# Exploring a minibinder for a phage head-tail adapter protein

The target is the phage head-tail adapter protein from Peptoniphilus.

Target sequence: MRFETNVIFIKVEKTYNRITGDYSMEETDRTVRLADVTDTGMERQQLLYGTVGSQAITIRLKTPVQLDYDYLIVNGIKYTVRKLVTYRGRQTIEAVVLK

Starting binder sequence: GNKELRRILEEIIRNLRREYAGVDSPRARRELREFIQHLYEYYEENKNNPYKSYIDIVEIFMLYIDIFYYDIPEILEEEAAQQ

All structures and binding effects described here come from computational prediction, not from laboratory measurement.

## 1. His38Phe and Tyr70Ser

Should His38Phe and Tyr70Ser go into the next design?

Result: They are optional; predicted binding seems unaffected, and the starting design remains the baseline.

On the binder's second helix, Phe38 rests against target Tyr87 as histidine did. On its third helix, the small Ser70 keeps tyrosine's contact with target Met1 but loses Phe3 and Arg60. Binder Leu63 also leaves target Leu84. Either these losses matter little or the phenylalanine offsets them.

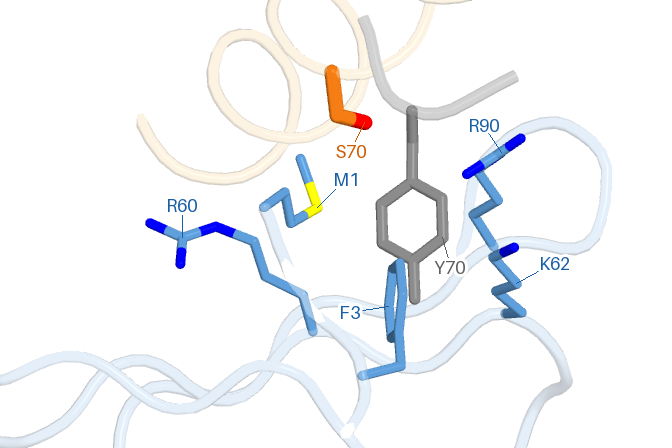
Tyr70Ser, with the old side chain gray, the new one orange, and target residues including Met1, Phe3 and Arg60 blue. Dashes in these pictures mark polar contacts in a single prediction; the text counts only contacts that most of the models share.

## 2. Tyr70Val and Glu74Lys

Is the Tyr70Val and Glu74Lys mutant worth pursuing for binding?

Result: No, it is predicted to bind worse and is set aside.

In the baseline, Tyr70 lies against target Met1, Phe3 and Arg60, while Glu74 forms a salt bridge with target Arg90. The mutant cannot be placed reliably, so its contacts are unknown. Since serine was tolerated at position 70, suspicion falls on the positive lysine near Arg90, though neither replacement is tested alone.

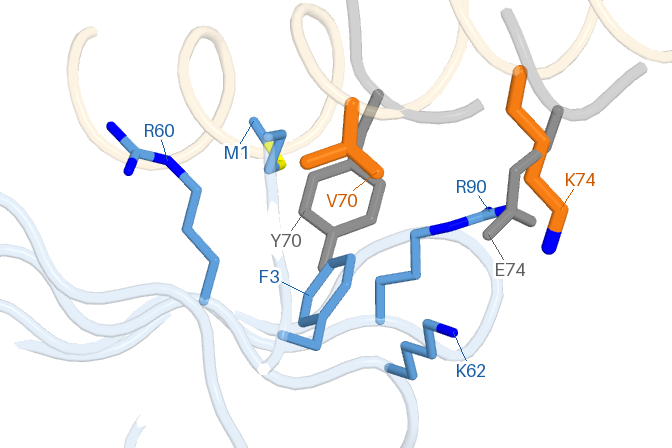
Tyr70Val and Glu74Lys with target Met1, Phe3, Arg60, Lys62 and Arg90.

## 3. Asp56Glu

After Asp56Glu, how well does this binder bind?

Result: Probably about as well as before, according to the prediction. The baseline stays.

Asp56, early in the third helix, forms a salt bridge with target Lys83. Glutamate carries the same charge on a longer side chain and only grazes that lysine, which suggests that this bridge is not essential.

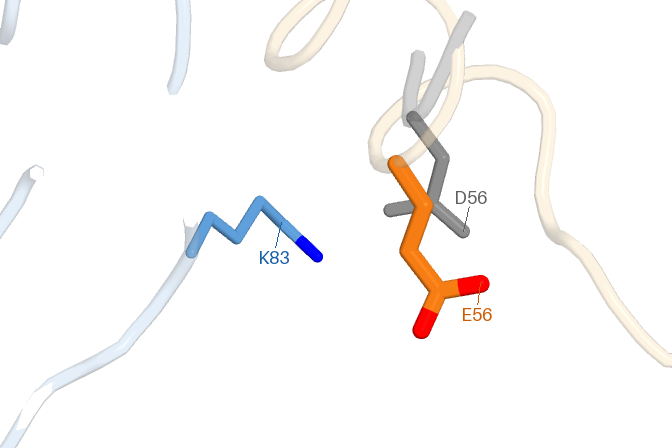
Asp56Glu beside target Lys83.

## 4. Glu31Gly and Tyr64Glu

How do Glu31Gly and Tyr64Glu alter the way the binder recognises the target?

Result: Predicted recognition worsens greatly, and neither is kept.

Baseline Glu31, on the second helix, pairs with target Arg88, and Tyr64, on the third, covers target Val85 and Tyr87. No dependable arrangement emerges for the mutant. Glycine removes a charge and can loosen a helix, while glutamate brings a charge to a largely nonpolar patch. Either could contribute.

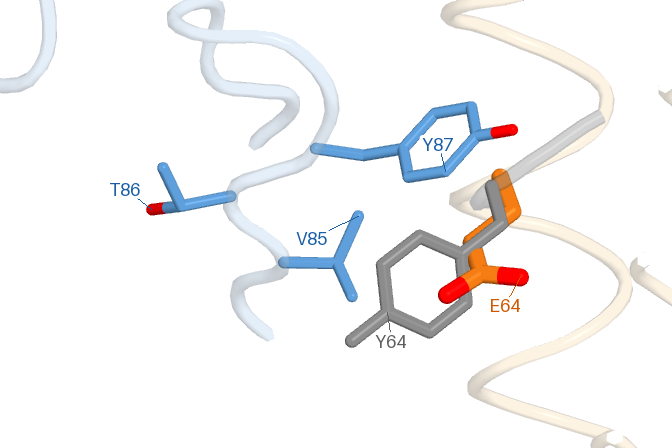
Tyr64Glu with target Val85, Thr86 and Tyr87.

## 5. Tyr64Thr and Glu74Asp

Should Tyr64Thr and Glu74Asp be carried forward?

Result: No; they seem to undermine predicted binding severely.

The binder's position becomes uncertain. Threonine offers much less surface than tyrosine to target Val85 and Tyr87, and the shorter aspartate may struggle to reach target Arg90. This second setback involving Tyr64 hints that its ring matters, although another replacement accompanies it each time.

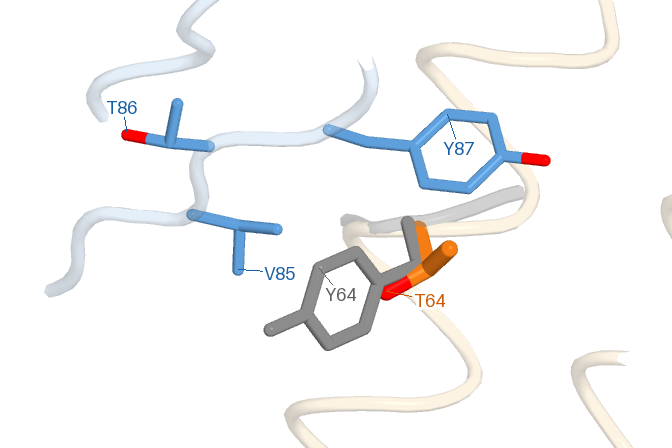
Tyr64Thr with target Val85, Thr86 and Tyr87.

## 6. Ile67Thr

Is the Ile67Thr mutant worth pursuing?

Result: Not for binding, which is predicted to be about the same. The baseline keeps isoleucine.

From the third helix, Ile67 nestles among target Val85, Thr86, Tyr87, Arg90, Gln91 and Thr92, all on strands. Threonine retains the packing against Tyr87 and Arg90 and adds a hydrogen bond to Thr92. That bond may compensate for the reduced packing.

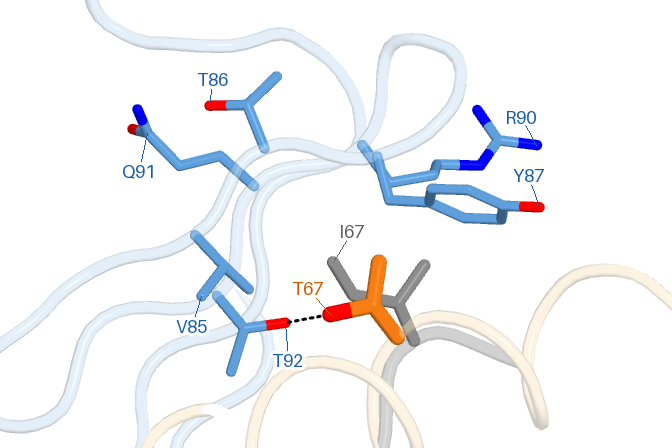
Ile67Thr among target Val85, Tyr87, Arg90 and Thr92.

## 7. Phe35Leu and Ile67Glu

After Phe35Leu and Ile67Glu, how well does this binder bind?

Result: It is expected to bind less well than before, so both are dropped.

Baseline Phe35 reaches from the second helix to target Tyr87, which binder Ile67 also touches. The mutant's contacts cannot be read with confidence. Position 67 accepts neutral threonine, but burying a charge there may cost more. Losing the aromatic ring at 35 could also hurt.

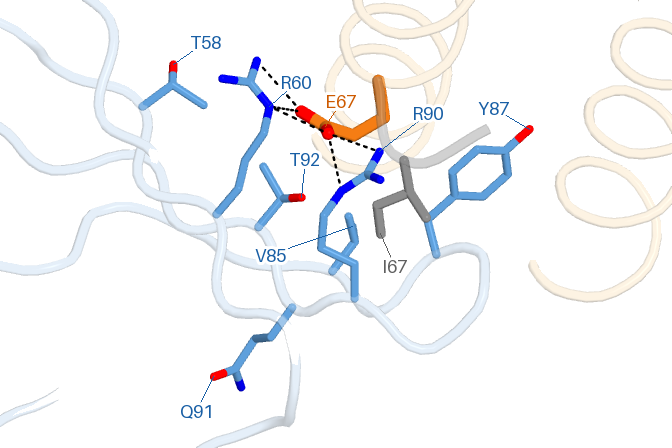
Ile67Glu with target Arg60, Val85, Tyr87, Arg90 and Thr92.

## 8. Glu31Lys and Leu63Lys

How do Glu31Lys and Leu63Lys alter recognition of the target?

Result: Modelled recognition worsens sharply, and the baseline stands.

No trustworthy complex is predicted, so the old contacts are the only guide. Lys31 puts a positive charge where glutamate paired with target Arg88. Lys63 puts another where leucine lay along target Lys83, Leu84 and Val85. Charge repulsion and lost hydrophobic packing are both plausible causes.

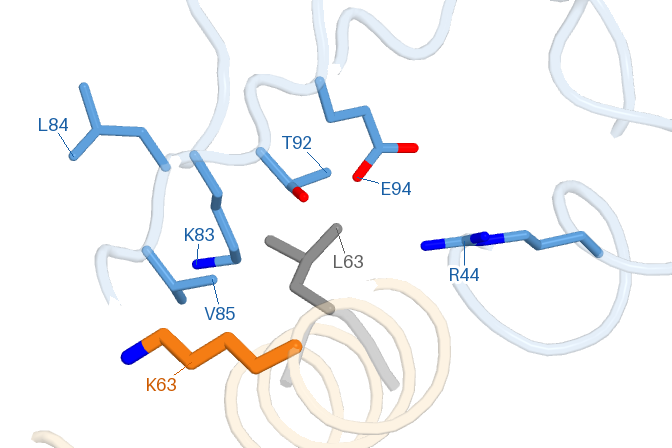
Leu63Lys, overlaid on the baseline pose, with target Lys83, Leu84, Val85, Thr92 and Glu94.

## 9. Phe35Tyr and Tyr64Glu

Should Phe35Tyr and Tyr64Glu join the design?

Result: No; the pair seems to weaken predicted binding.

Both original rings touch target Tyr87, and the mutant's placement is unresolved. Phe35Tyr preserves a ring, so Tyr64Glu is the likelier cause. Every mutant lacking Tyr64 has fared worse, whatever its other replacement.

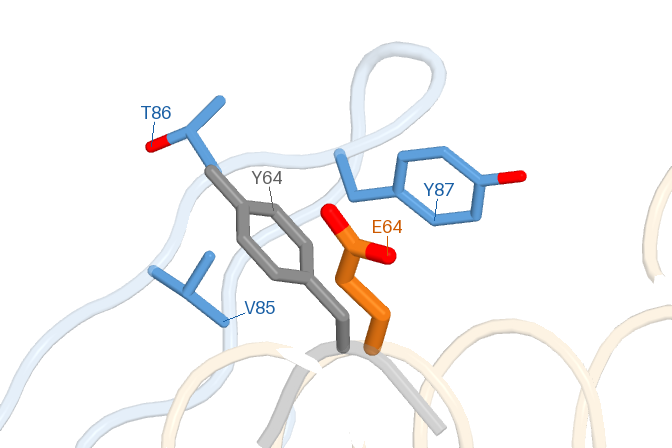
Tyr64Glu beside target Val85, Thr86 and Tyr87.

## 10. Asp56Ile and Tyr70Leu

Is the Asp56Ile and Tyr70Leu mutant worth pursuing for binding?

Result: No, its computed binding is worse.

Isoleucine cannot form aspartate's salt bridge with target Lys83, and leucine lacks the flat ring that met target Met1, Phe3 and Arg60. Yet both positions tolerated other replacements earlier. Without a reliable structure for this mutant, the cause stays open.

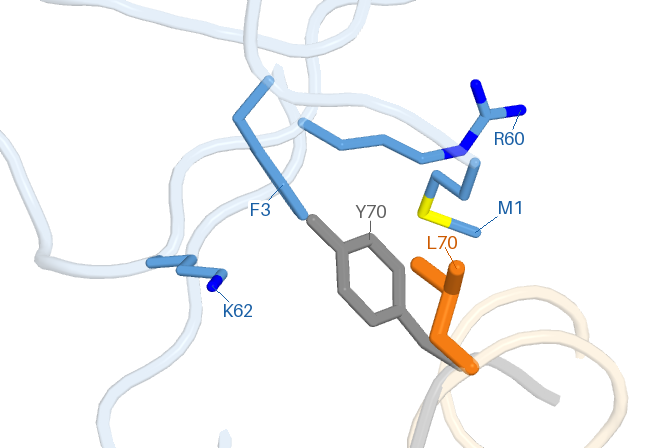
Tyr70Leu, overlaid on the baseline pose, with target Met1, Phe3, Arg60 and Lys62.

## 11. Tyr70Trp

After Tyr70Trp, how well does this binder bind?

Result: Probably better than before, the prediction says. This mutant becomes the baseline.

Tryptophan keeps tyrosine's contacts with target Met1, Phe3 and Arg60 and extends to Leu61, Lys62 and Arg90. As the only replacement, it earns the credit. Its broad double ring probably covers more of this patch, where the long arginine and lysine side chains offer packing surface as well as charge.

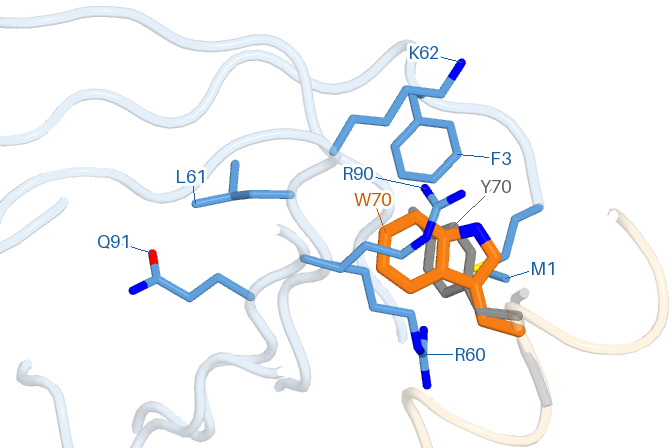
Tyr70Trp with target Met1, Phe3, Arg60, Leu61, Lys62 and Arg90.

## 12. Tyr54Val and Ile60Ala

How do Tyr54Val and Ile60Ala change the way the binder recognises the target?

Result: Predicted recognition improves, and both join Trp70 in the baseline.

Both sit on the third helix. Position 54 makes no consistent target contact before or after. Ile60 pressed against target Lys83 and Val85, which alanine only brushes. Binder Asp56 and Glu59 lose their salt bridges to Lys83, while Asp56 gains a backbone hydrogen bond with it. These contacts do not readily explain the gain, though smaller side chains might let the helix settle differently.

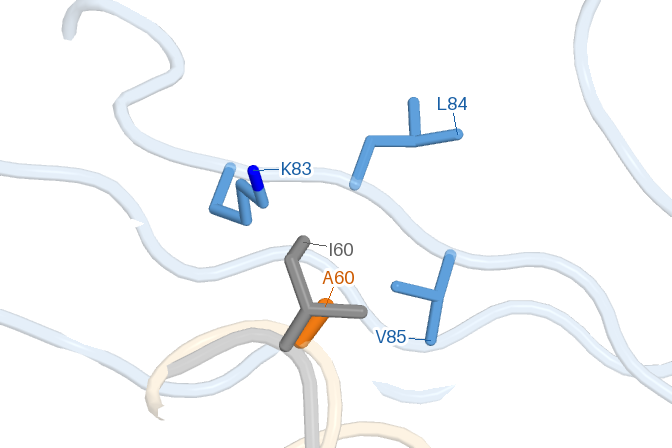
Ile60Ala with target Lys83, Leu84 and Val85.

## 13. Ile55Arg

Should Ile55Arg go into the next design?

Result: It is optional; modelled binding seems unaffected, and Ile55 stays.

On the third helix of this baseline, Ile55 has no lasting contact with the target. The longer arginine reaches target Tyr49, but that extra contact apparently adds little.

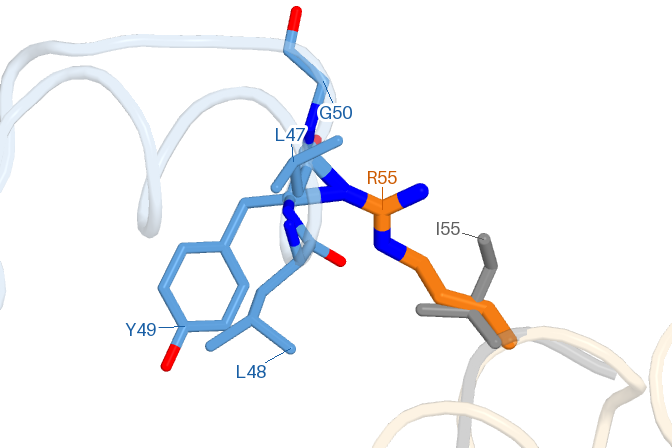
Ile55Arg near target Leu47, Leu48, Tyr49 and Gly50.

## 14. Glu59Arg and Asp71Ile

Is the Glu59Arg and Asp71Ile mutant worth pursuing for binding?

Result: Yes, it is predicted to bind better and becomes the baseline.

Before the replacements, Glu59 touches target Leu48 and Lys83 and pairs with Arg82. Arg59 instead forms a salt bridge with target Glu94 and lies against Arg82 and Lys83, despite their like charge. Farther along the third helix, position 71 trades a salt bridge with target Arg88 for packing against Tyr87, Arg88 and Arg90. Binder Glu31 also gains a hydrogen bond to target Tyr87. The new charge pairing, the added nonpolar surface or both may be responsible.

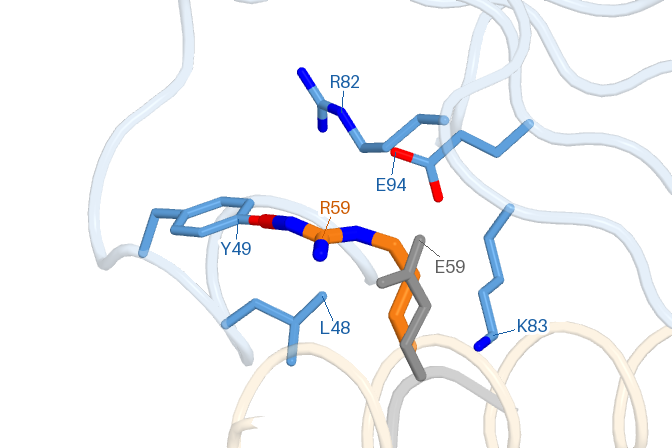
Glu59Arg with target Leu48, Arg82, Lys83 and Glu94.

## 15. Ile67Pro

After Ile67Pro, how well does this binder bind?

Result: It is predicted to bind far less well, so Ile67 stays.

Proline still touches target Val85, Tyr87 and Arg90 but loses Thr86, Gln91 and Thr92, and contacts shift elsewhere along the helix. Threonine also gave up packing here without a clear penalty. The difference may be that proline distorts helices and cannot offer threonine's hydrogen bond.

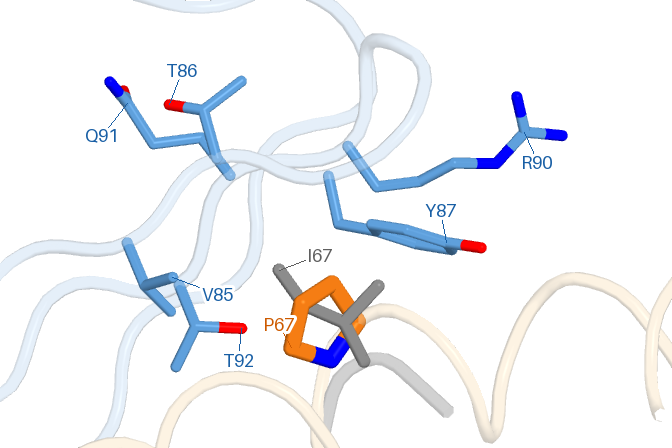
Ile67Pro among target Val85, Tyr87, Arg90 and Thr92.

## 16. Arg59Glu and Trp70Tyr

How do Arg59Glu and Trp70Tyr alter recognition of the target?

Result: Computed recognition worsens greatly, and neither is adopted.

Both restore starting residues. Glu59 pairs with target Arg82 in place of Glu94, and Tyr70 loses tryptophan's contacts with target Phe3, Leu61 and Lys62. Binder Asp56 also loses its hold on target Lys83. Mutant 11 suggests that removing tryptophan accounts for some of the drop, while the share of position 59 is unknown.

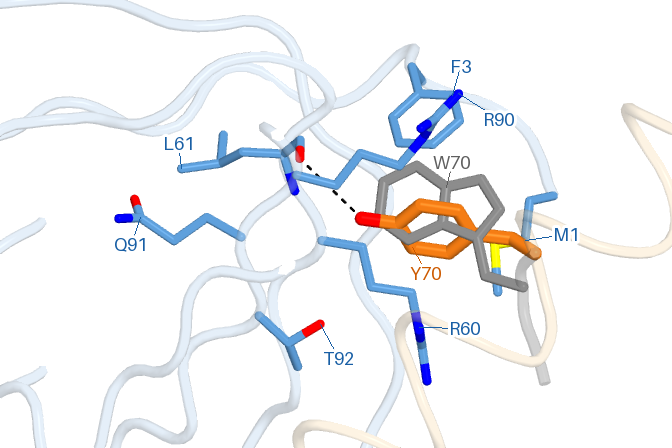
Trp70Tyr with target Met1, Phe3, Arg60, Leu61 and Arg90.

## The final design

The best design is mutant 14, which carries Tyr54Val, Glu59Arg, Ile60Ala, Tyr70Trp and Asp71Ile. It is predicted to bind far better than the starting design, and its interface is modelled with confidence.

Final binder sequence: GNKELRRILEEIIRNLRREYAGVDSPRARRELREFIQHLYEYYEENKNNPYKSVIDIVRAFMLYIDIFYWIIPEILEEEAAQQ

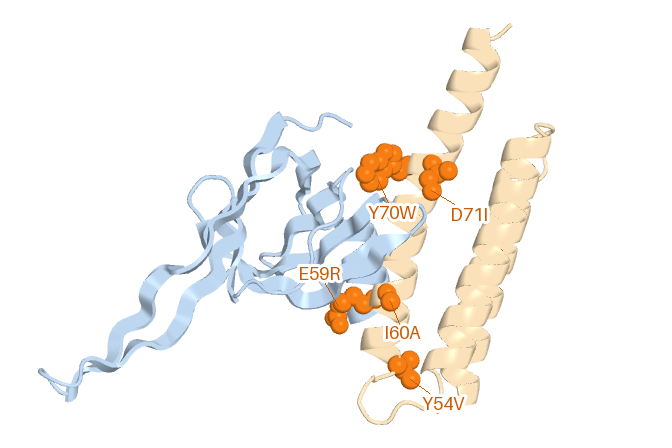
The final complex, with the target pale blue, the binder pale orange and side chains that differ from the start as orange spheres.

## What this target wants from a binder

The predictions favor a helix that lays nonpolar side chains across the target strands around Val85, Tyr87 and Thr92. Binder Leu63, an aromatic Tyr64 and Ile67 form this core, with threonine tolerated at 67. Tryptophan at 70, spanning target Met1, Phe3 and Arg60 through Lys62, is the only improvement shown by a single replacement. Val54 with Ala60, and Arg59 with Ile71, are favored as pairs.

Around the core, binder Phe35 and His38 rest on target Tyr87, and charges meet their opposites. Binder Glu31 and Glu34 pair with target Arg88, Asp56 with target Lys83, Asp66 with target Arg44 and Arg60, and Glu74 with target Arg90. Although this surface is mostly positive, acids are not favored everywhere: binder Arg59 finds target Glu94, and Ile71 uses the target's arginines as packing surface.

The predictions argue directly against proline at binder position 67. On the less certain evidence of paired replacements, they also discourage losing the ring at 64, putting charges at 63, 64 or 67, and placing lysine at 31 or 74, opposite the target's arginines.